Minibinder design against a Streptomyces DUF6415 protein

The target was a DUF6415 family natural product biosynthesis protein from Streptomyces, or possibly one domain of it.

Target sequence: MIAGLKTWTPVPVVEIVATLDRVLESPVPPLDRELVYIHWQLRSWHARLGNIASADARCPGSVLRLVESGREIGLDPIGDGTGALGTVRRLATALSALLDEVVHRHGLRVDDGEEEHNPVNRARRSP

Starting binder, 80 residues: MASSSTWSGIRREYRERRREIFARLRPEAFPELEYYDGMAEAYLQMILSGEGNSEELYRDYRETLRKVLALFDEVEALEA

In silico complex, binder last:
Amino acid sequence: MIAGLKTWTPVPVVEIVATLDRVLESPVPPLDRELVYIHWQLRSWHARLGNIASADARCPGSVLRLVESGREIGLDPIGDGTGALGTVRRLATALSALLDEVVHRHGLRVDDGEEEHNPVNRARRSP
Amino acid sequence: MASSSTWSGIRREYRERRREIFARLRPEAFPELEYYDGMAEAYLQMILSGEGNSEELYRDYRETLRKVLALFDEVEALEA
């Protein structure tokens, strides 16, 4: 059994990004029951990404601190109303930061190829 | 490139370009860039710590990121 997340269980980057933007961009906050679901989703995705990061012996300490920070935020009681939205937004921010680092370090691809490129090719494309 | 008009798009572009530019340029060589990059980090830490949880904080972070991106454009223009 391989510990942690594996390449055969792809990270749903498009869905994560859409959820982050919904929480952080929307002028109309999600309903309390939606916030509970979103909180669970964000914790689950953060844990998955944290496992990917922690399994890499080359993971910088700064990234491991992002893993720890988001885990701690996710353990806070969600609360209700304005408190719940605040907690969800903090967790969303932590997840965004961790996602950026994991995607960069591990070359993760969007599931449906929203952007199809080889990281090497994209760097070369900007001569 | 993915849309950079959304919160996550702006932040992703900022991180990608920051890695590329700071790989070849020290931030202290461009003090305005160093200043706003430092502000971007400070805002991120305020958000994560829960200090000052407000719409203004998230808006100010986004605006700071856009400013840094504009400064990245200036740096790249000077190198061309």
């Amino acid at each position: 059994m391989i510990a942690g997340l594996k390449t055969w269980t792809p990270v749903p980057v498009v869905e994560i990004v859409a959820t982050l933007d919904r929480v952080l961009e929307s002028p109309v906050p999600p309903l309390d029951r939606e916030l509970v679901y979103i909180h669970w989703q964000l914790r689950s995705w953060h844990a998955r990404l944290g496992n990917i990061a922690s399994a890499d012996a080359r993971c910088p300490g700064s990234v491991l601190r992002l893993v720890e920070s988001g885990r701690e935020i996710g353990l806070d009681p969600i609360g209700d109303g304005t408190g719940a939205l605040g907690t969800v937004r903090r967790l969303a921010t932590a997840l965004s930061a961790l996602l950026d680092e994991v995607v960069h370090r591990h070359g993760l691809r969007v599931d449906d190829g929203e952007e199809e490129h080889n990281p090497v090719n994209r760097a070369r494309r900007s001569p | 490139m993915a849309s950079s008009s959304t919160w996550s798009g702006i932040r992703r572009e900022y991180r990608e370009r920051r890695r590329e530019i700071f790989a070849r340029l020290r931030p202290e060589a461009f003090p305005e860039l160093e200043y706003y990059d430092g502000m971007a980090e400070a805002y991120l830490q305020m958000i994560l710590s829960g200090e000052g949880n407000s719409e203004e904080l998230y808006r100010d972070y986004r605006e700071t990121l856009r400013k840094v991106l504009a400064l990245f454009d200036e740096v790249e223009a000077l190198e061309a």

All structures and effects on binding described here were computed, and none was tested by experiment.

Trial 1. The starting design served as the first reference. E16R reversed a charge in binder helix 1, where the glutamate had no lasting contact with the target. The prediction was essentially unchanged, and the reference stayed. The arginine found no steady partner either, which probably explained the lack of effect.

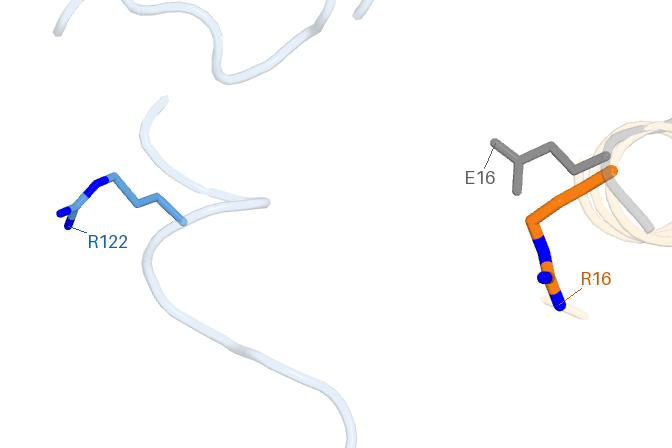
E16R near target R122, with the old side chain in gray, the new one in orange and target residues in blue. The close-ups each come from a single predicted structure, whose polar contacts are dashed; the discussion ignores those that don't recur across predictions.

Trial 2. E55P replaced a glutamate near the start of binder helix 3 that formed a salt bridge with target R89. The variant came out ahead in the prediction and became the reference. Proline gave up the salt bridge and only grazed R89, so the contacts did not explain the gain. Proline often suits the first turn of a helix, and it may have steadied this one.

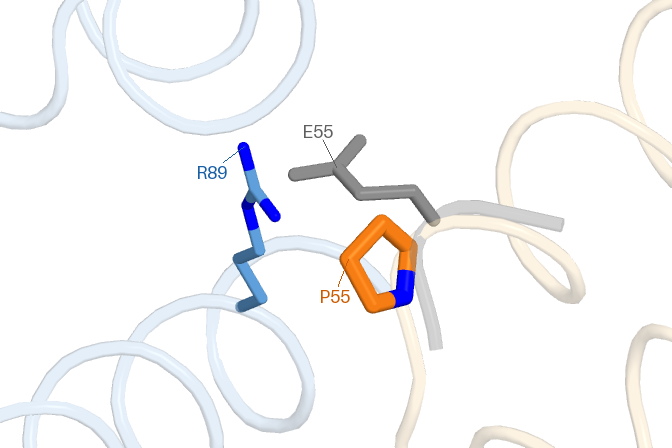
E55P beside target R89.

Trial 3. Y58K changed a tyrosine in binder helix 3 that rested against target L24 and R89 and hydrogen-bonded to the backbone of R90. By the model, the variant was far less likely to bind, and it was dropped. It could not be placed reliably on the target. The likely cause was loss of the broad aromatic ring, perhaps worsened by a positive charge near the target's arginines.

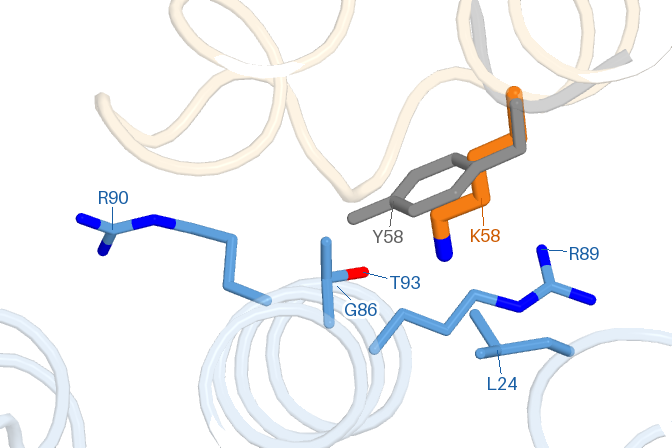
Y58K overlaid on the reference's pose, with target L24, R89 and R90.

Trial 4. L69I and E79L were made together in binder helix 3, where neither original residue had a steady target contact. The pair was predicted to stabilize the complex, and both substitutions entered the reference. The new side chains also stayed clear of the target, while binder N53 lost its packing against target G86. The contacts offered no reason for the gain, and neither substitution could be credited alone.

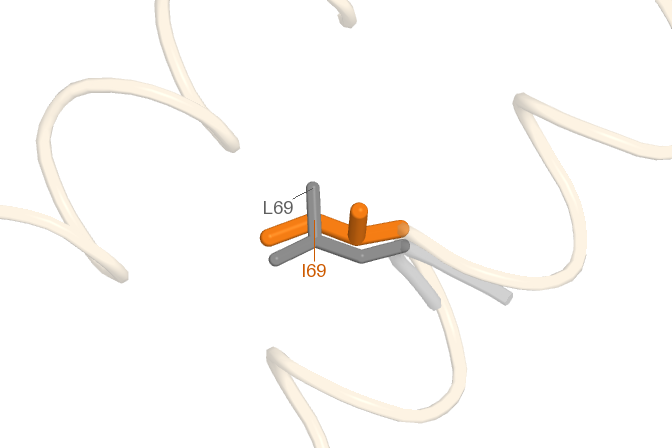
L69I, with no target residue close enough to be drawn.

Trial 5. S8A removed a hydroxyl from binder helix 1, where the serine hydrogen-bonded to target D21 through both side chain and backbone. This design scored below the reference and was set aside. Alanine lay against target L20 instead. Elsewhere, binder R19 gained a hydrogen bond to the backbone of target D100, and binder Y58 lost its bond to R90. Nonpolar contact was apparently a poor exchange for the bonds to the D21 carboxylate.

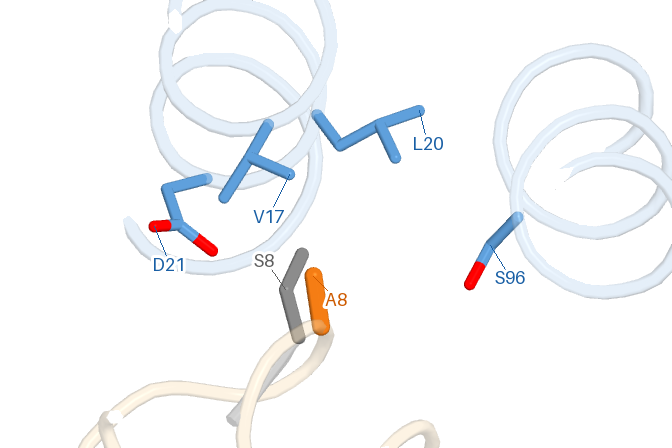
S8A with target V17, L20, D21 and S96.

Trial 6. W7M replaced the tryptophan in binder helix 1 that lay across target L24, E25 and S96 and made a backbone hydrogen bond to E25. The variant came out behind in the prediction and was not kept. Methionine retained that bond but packed only against L24. Binder T6 gained contact with E25, while binder S8 lost its backbone bond to D21 and binder N53 its contact with R90. A slim, flexible chain probably could not cover the surface that the indole ring had spanned.

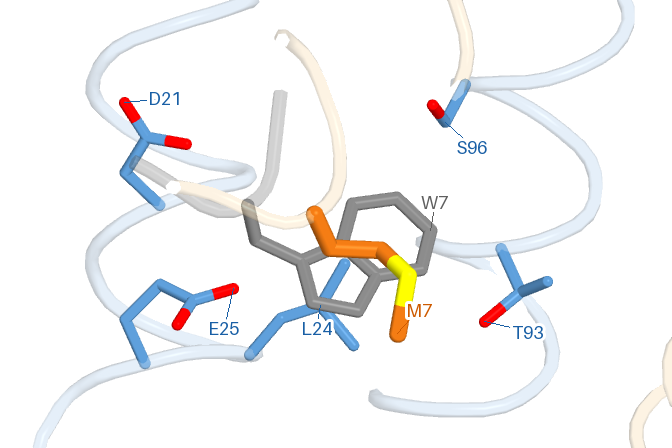
W7M with target D21, L24, E25, T93 and S96.

Trial 7. Y58A cut the binder's tyrosine to a methyl group, removing the side chain that met target L24, R89 and the R90 backbone. The substitution was predicted to destabilize the complex severely, and it was discarded. No dependable bound arrangement emerged. Because alanine added no charge, the result suggested that losing the tyrosine was damaging in itself.

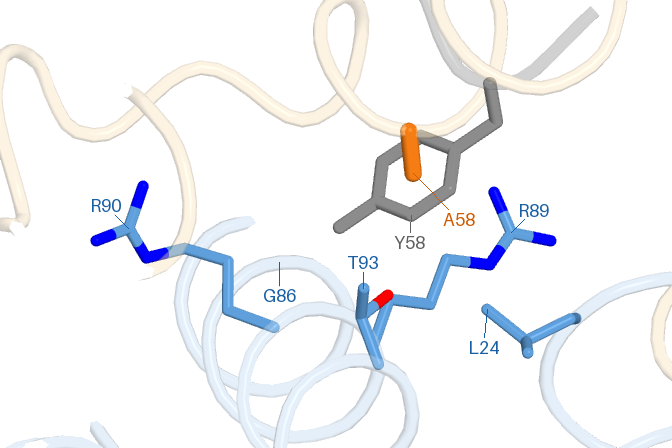
Y58A with target L24, G86, R89, R90 and T93.

Trial 8. G50A added a methyl group in the binder loop after helix 2, where the glycine only brushed target R90. The variant scored level with the reference, which was retained. Alanine made the same marginal contact. There seemed to be room for a small side chain here, but little to gain from it.

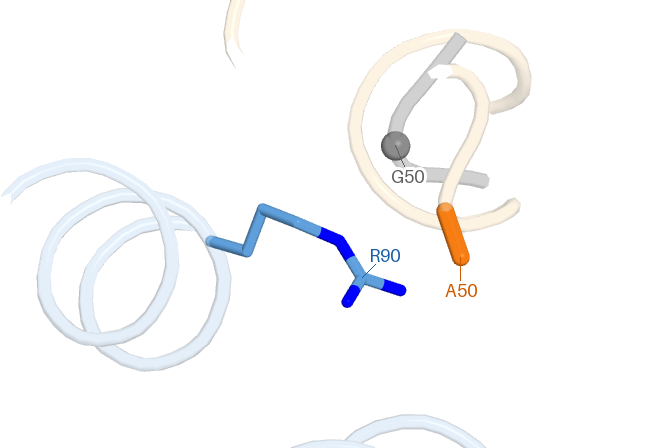
G50A beside target R90.

Trial 9. W7L in binder helix 1 was combined with R62Y in helix 3. The tryptophan had covered target L24, E25 and S96, and the arginine had formed a salt bridge with E25. The pair fell far behind in the prediction and was not carried forward. The model could not settle on a binding position. Both substitutions removed side chains that engaged E25, which may have loosened that part of the interface, but their shares could not be separated.

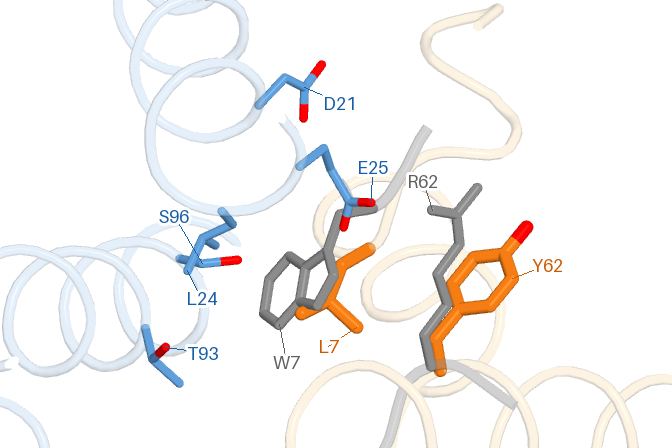
W7L and R62Y with target D21, L24, E25, T93 and S96.

Trial 10. L48V shortened a leucine in binder helix 2 that sat against target T93 and A94 and bonded to R90 through its backbone. The variant was less likely to bind, by the model, so leucine stayed. Valine preserved the backbone bond and the A94 contact but no longer reached T93. It probably filled this largely nonpolar patch less completely, and its beta branching is also less suited to a helix.

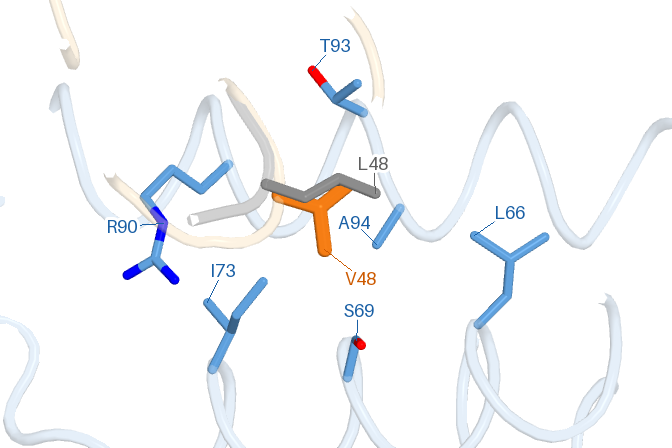
L48V with target L66, I73, R90, T93 and A94.

Trial 11. W7A and Y58Q replaced aromatic residues in binder helices 1 and 3. Both had contacted target L24, with W7 also reaching E25 and S96, and Y58 reaching R89 and R90. The design scored far below the reference and was dropped. Its placement on the target was uncertain. Removing both rings plausibly left L24 without cover, although this trial could not show what each substitution cost.

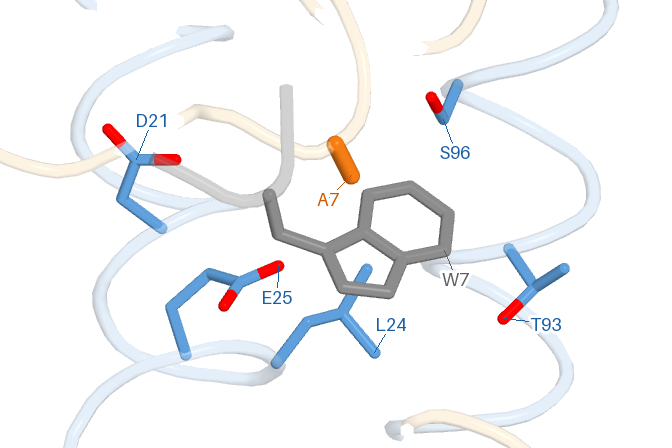
W7A with target D21, L24, E25, T93 and S96.

Trial 12. R62K exchanged one basic residue for another in binder helix 3, at the salt bridge with target E25. The predicted likelihood of binding hardly moved, and the reference kept its arginine. Lysine formed the same salt bridge. A positive charge on a long side chain appeared sufficient, with no particular need for the guanidinium group.

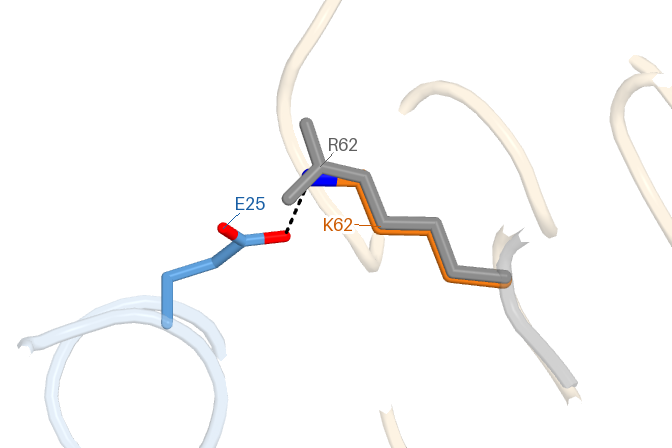
R62K beside target E25.

Trial 13. S5Q lengthened a residue in the binder's N-terminal loop that had only slight contact with target E25. The variant came out about even in the prediction and was not adopted. Glutamine remained just as peripheral, and binder N53 lost its contact with target R90. Neither difference seemed to matter much, as might be expected at the rim of an interface.

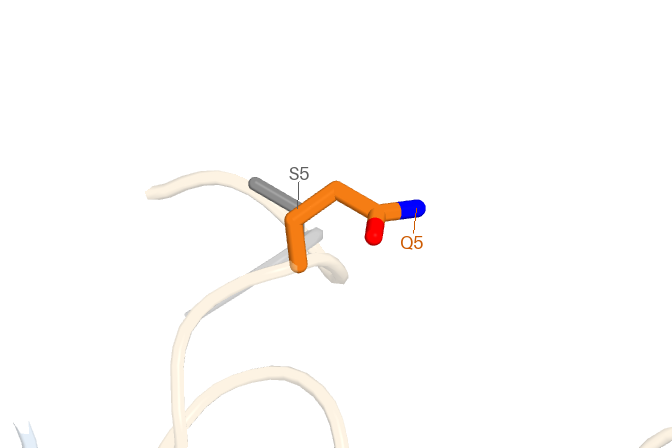
S5Q, with no target residue close enough to be drawn.

Trial 14. Y58Q was made alone, replacing the binder tyrosine that contacted target L24 and R89 and bonded to the R90 backbone. The model rated it far less likely to bind, and tyrosine was kept. Glutamine merely skimmed L24 and T93, although binder R19 gained a hydrogen bond to the backbone of target D100. This substitution was therefore enough for a large predicted loss without W7A. Together with lysine and alanine, it suggested that the site needed the ring's bulk and reach, perhaps along with its hydroxyl.

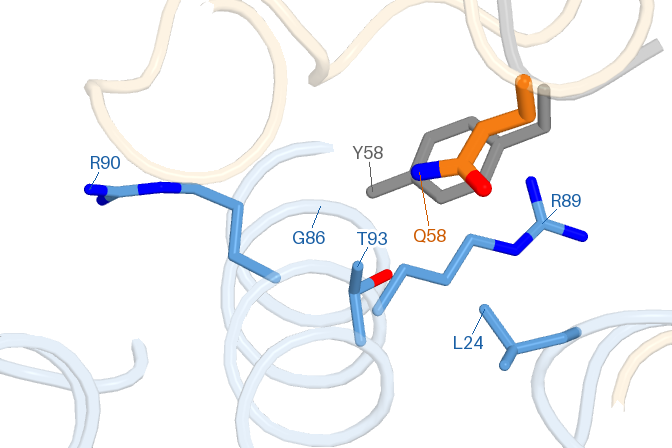
Y58Q with target L24, R89, R90 and T93.

Trial 15. L48E put an acidic residue in binder helix 2, in place of the leucine that contacted target T93 and A94 and made a backbone bond to R90. A large destabilization of the complex was predicted, and the reference stood. The model found no convincing way to dock the variant. Glutamate probably sacrificed hydrophobic packing and brought a charge onto a surface poorly able to solvate it, which would explain a greater penalty than valine's.

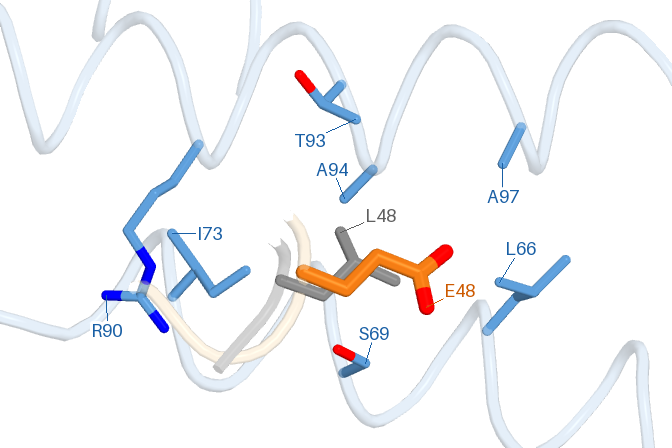
L48E overlaid on the reference's pose, with target L66, I73, R90, T93 and A94.

Trial 16. N53D changed an asparagine in the loop before binder helix 3 that hydrogen-bonded to the backbone of target G86 and leaned against R90. The variant scored above the reference and replaced it. Aspartate kept only a glancing contact with G86, so direct contacts did not account for the improvement. Its negative charge may have complemented target R89 and R90 from a distance, or favored the start of helix 3.

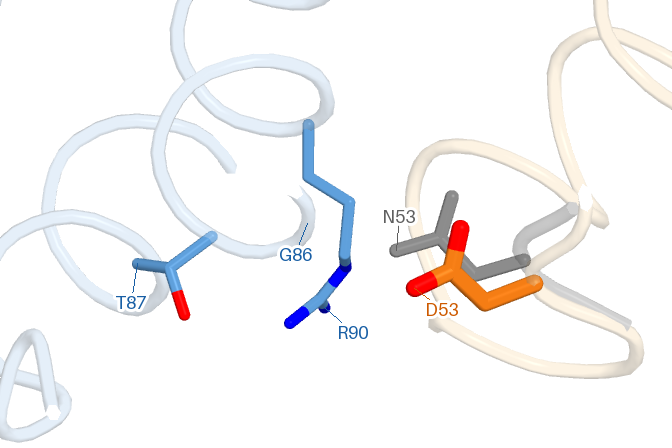
N53D with target G86, T87 and R90.

Trial 17. S8A was tried on the reference that now carried D53, where binder S8 still made side-chain and backbone hydrogen bonds to target D21. It came out behind in the prediction and was left out. Alanine only lightly touched D21 and S96, while binder T6 gained contact with target E25. The alanine's contacts differed from those in trial 5, but the D21 bonds disappeared both times, making their loss the likely cause.

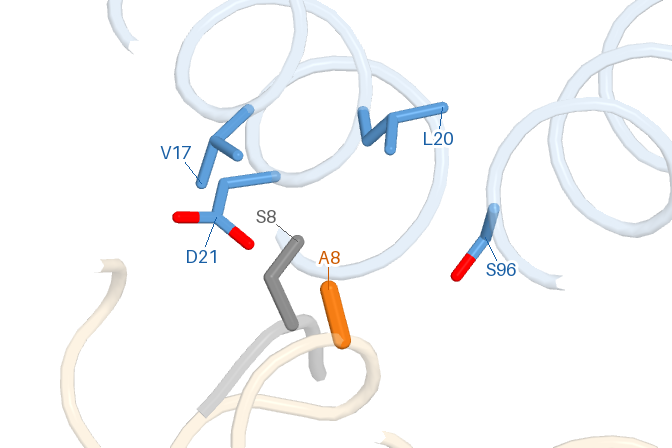
S8A with target V17, L20, D21 and S96.

Trial 18. R12L in binder helix 1 was paired with G50D in the loop after helix 2. The arginine had rested on target V110, and the glycine had been at the fringe of target R90. By the model, the pair made binding much less likely, and neither was kept. The binder shifted on the target, L12 had no steady contact, and D50 still only grazed R90. Binder S49 lost its backbone hydrogen bond to R90. Loss of the V110 contact, distortion of the loop, or both could have been responsible.

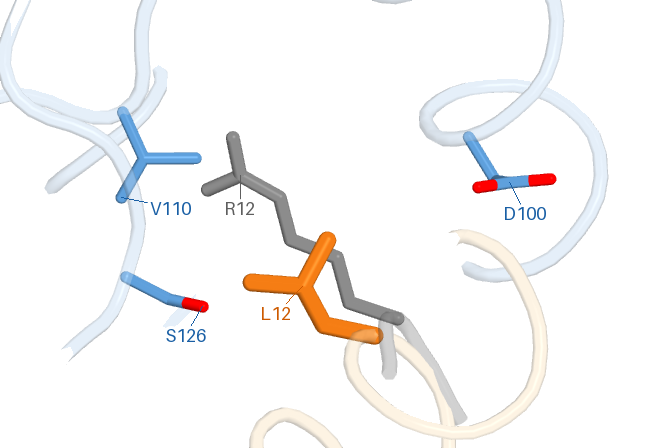
R12L with target D100, V110 and S126.

Trial 19. L44V and L48D were made together in binder helix 2. L44 had been in faint contact with target T93, whereas L48 had lain against T93 and A94 with its backbone bonded to R90. The variant scored well below the reference, a large drop, and was discarded. No reliable complex was obtained. Given the result with L48E, an acid at position 48 was a plausible cause, though a contribution from L44V could not be excluded.

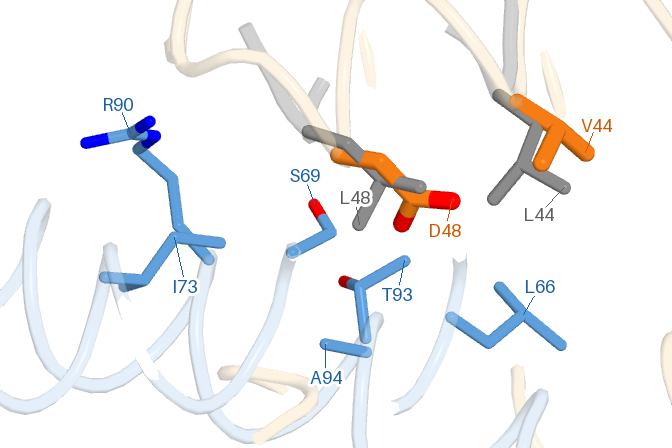
L44V and L48D overlaid on the reference's pose, with target L66, I73, R90, T93 and A94.

The best design was the reference established in trial 16, carrying N53D, E55P, L69I and E79L. It came out far ahead of the start in the prediction, and its interface was modeled with confidence.

Final binder: MASSSTWSGIRREYRERRREIFARLRPEAFPELEYYDGMAEAYLQMILSGEGDSPELYRDYRETLRKVIALFDEVEALLA

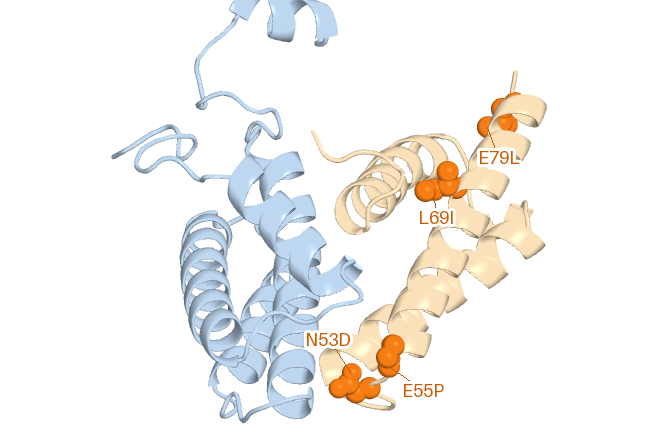
The final complex, with the target in pale blue, the binder in pale orange and the side chains that differ from the start as orange spheres.

For this target, the predictions favored large aromatic side chains around L24: binder W7 spanning target L24, E25 and T93, and binder Y58 meeting L24, R89 and the R90 backbone. They also favored leucine at binder position 48, against target T93 and A94. Beside it, binder I47 contacted T93, and the backbone of binder residues 47 to 49 hydrogen-bonded to target R90.

The target's acidic residues were matched by hydrogen-bond donors and positive charges. Binder S8 suited target D21, and either arginine or lysine at binder position 62 suited E25. In the final model, binder R11 paired with target D100, R15 and R19 paired with E101, and R12 rested on V110, although none of these arginines was varied alone.

The predicted gains came from the edge of the interface or beyond it, through P55, D53 and the I69 and L79 pair, with no new steady contact from those residues. The predictions favored keeping those substitutions and leaving the central contacts intact, while avoiding smaller, nonaromatic residues at binder positions 7 and 58, a shorter or acidic residue at 48, and loss of the hydroxyl at 8.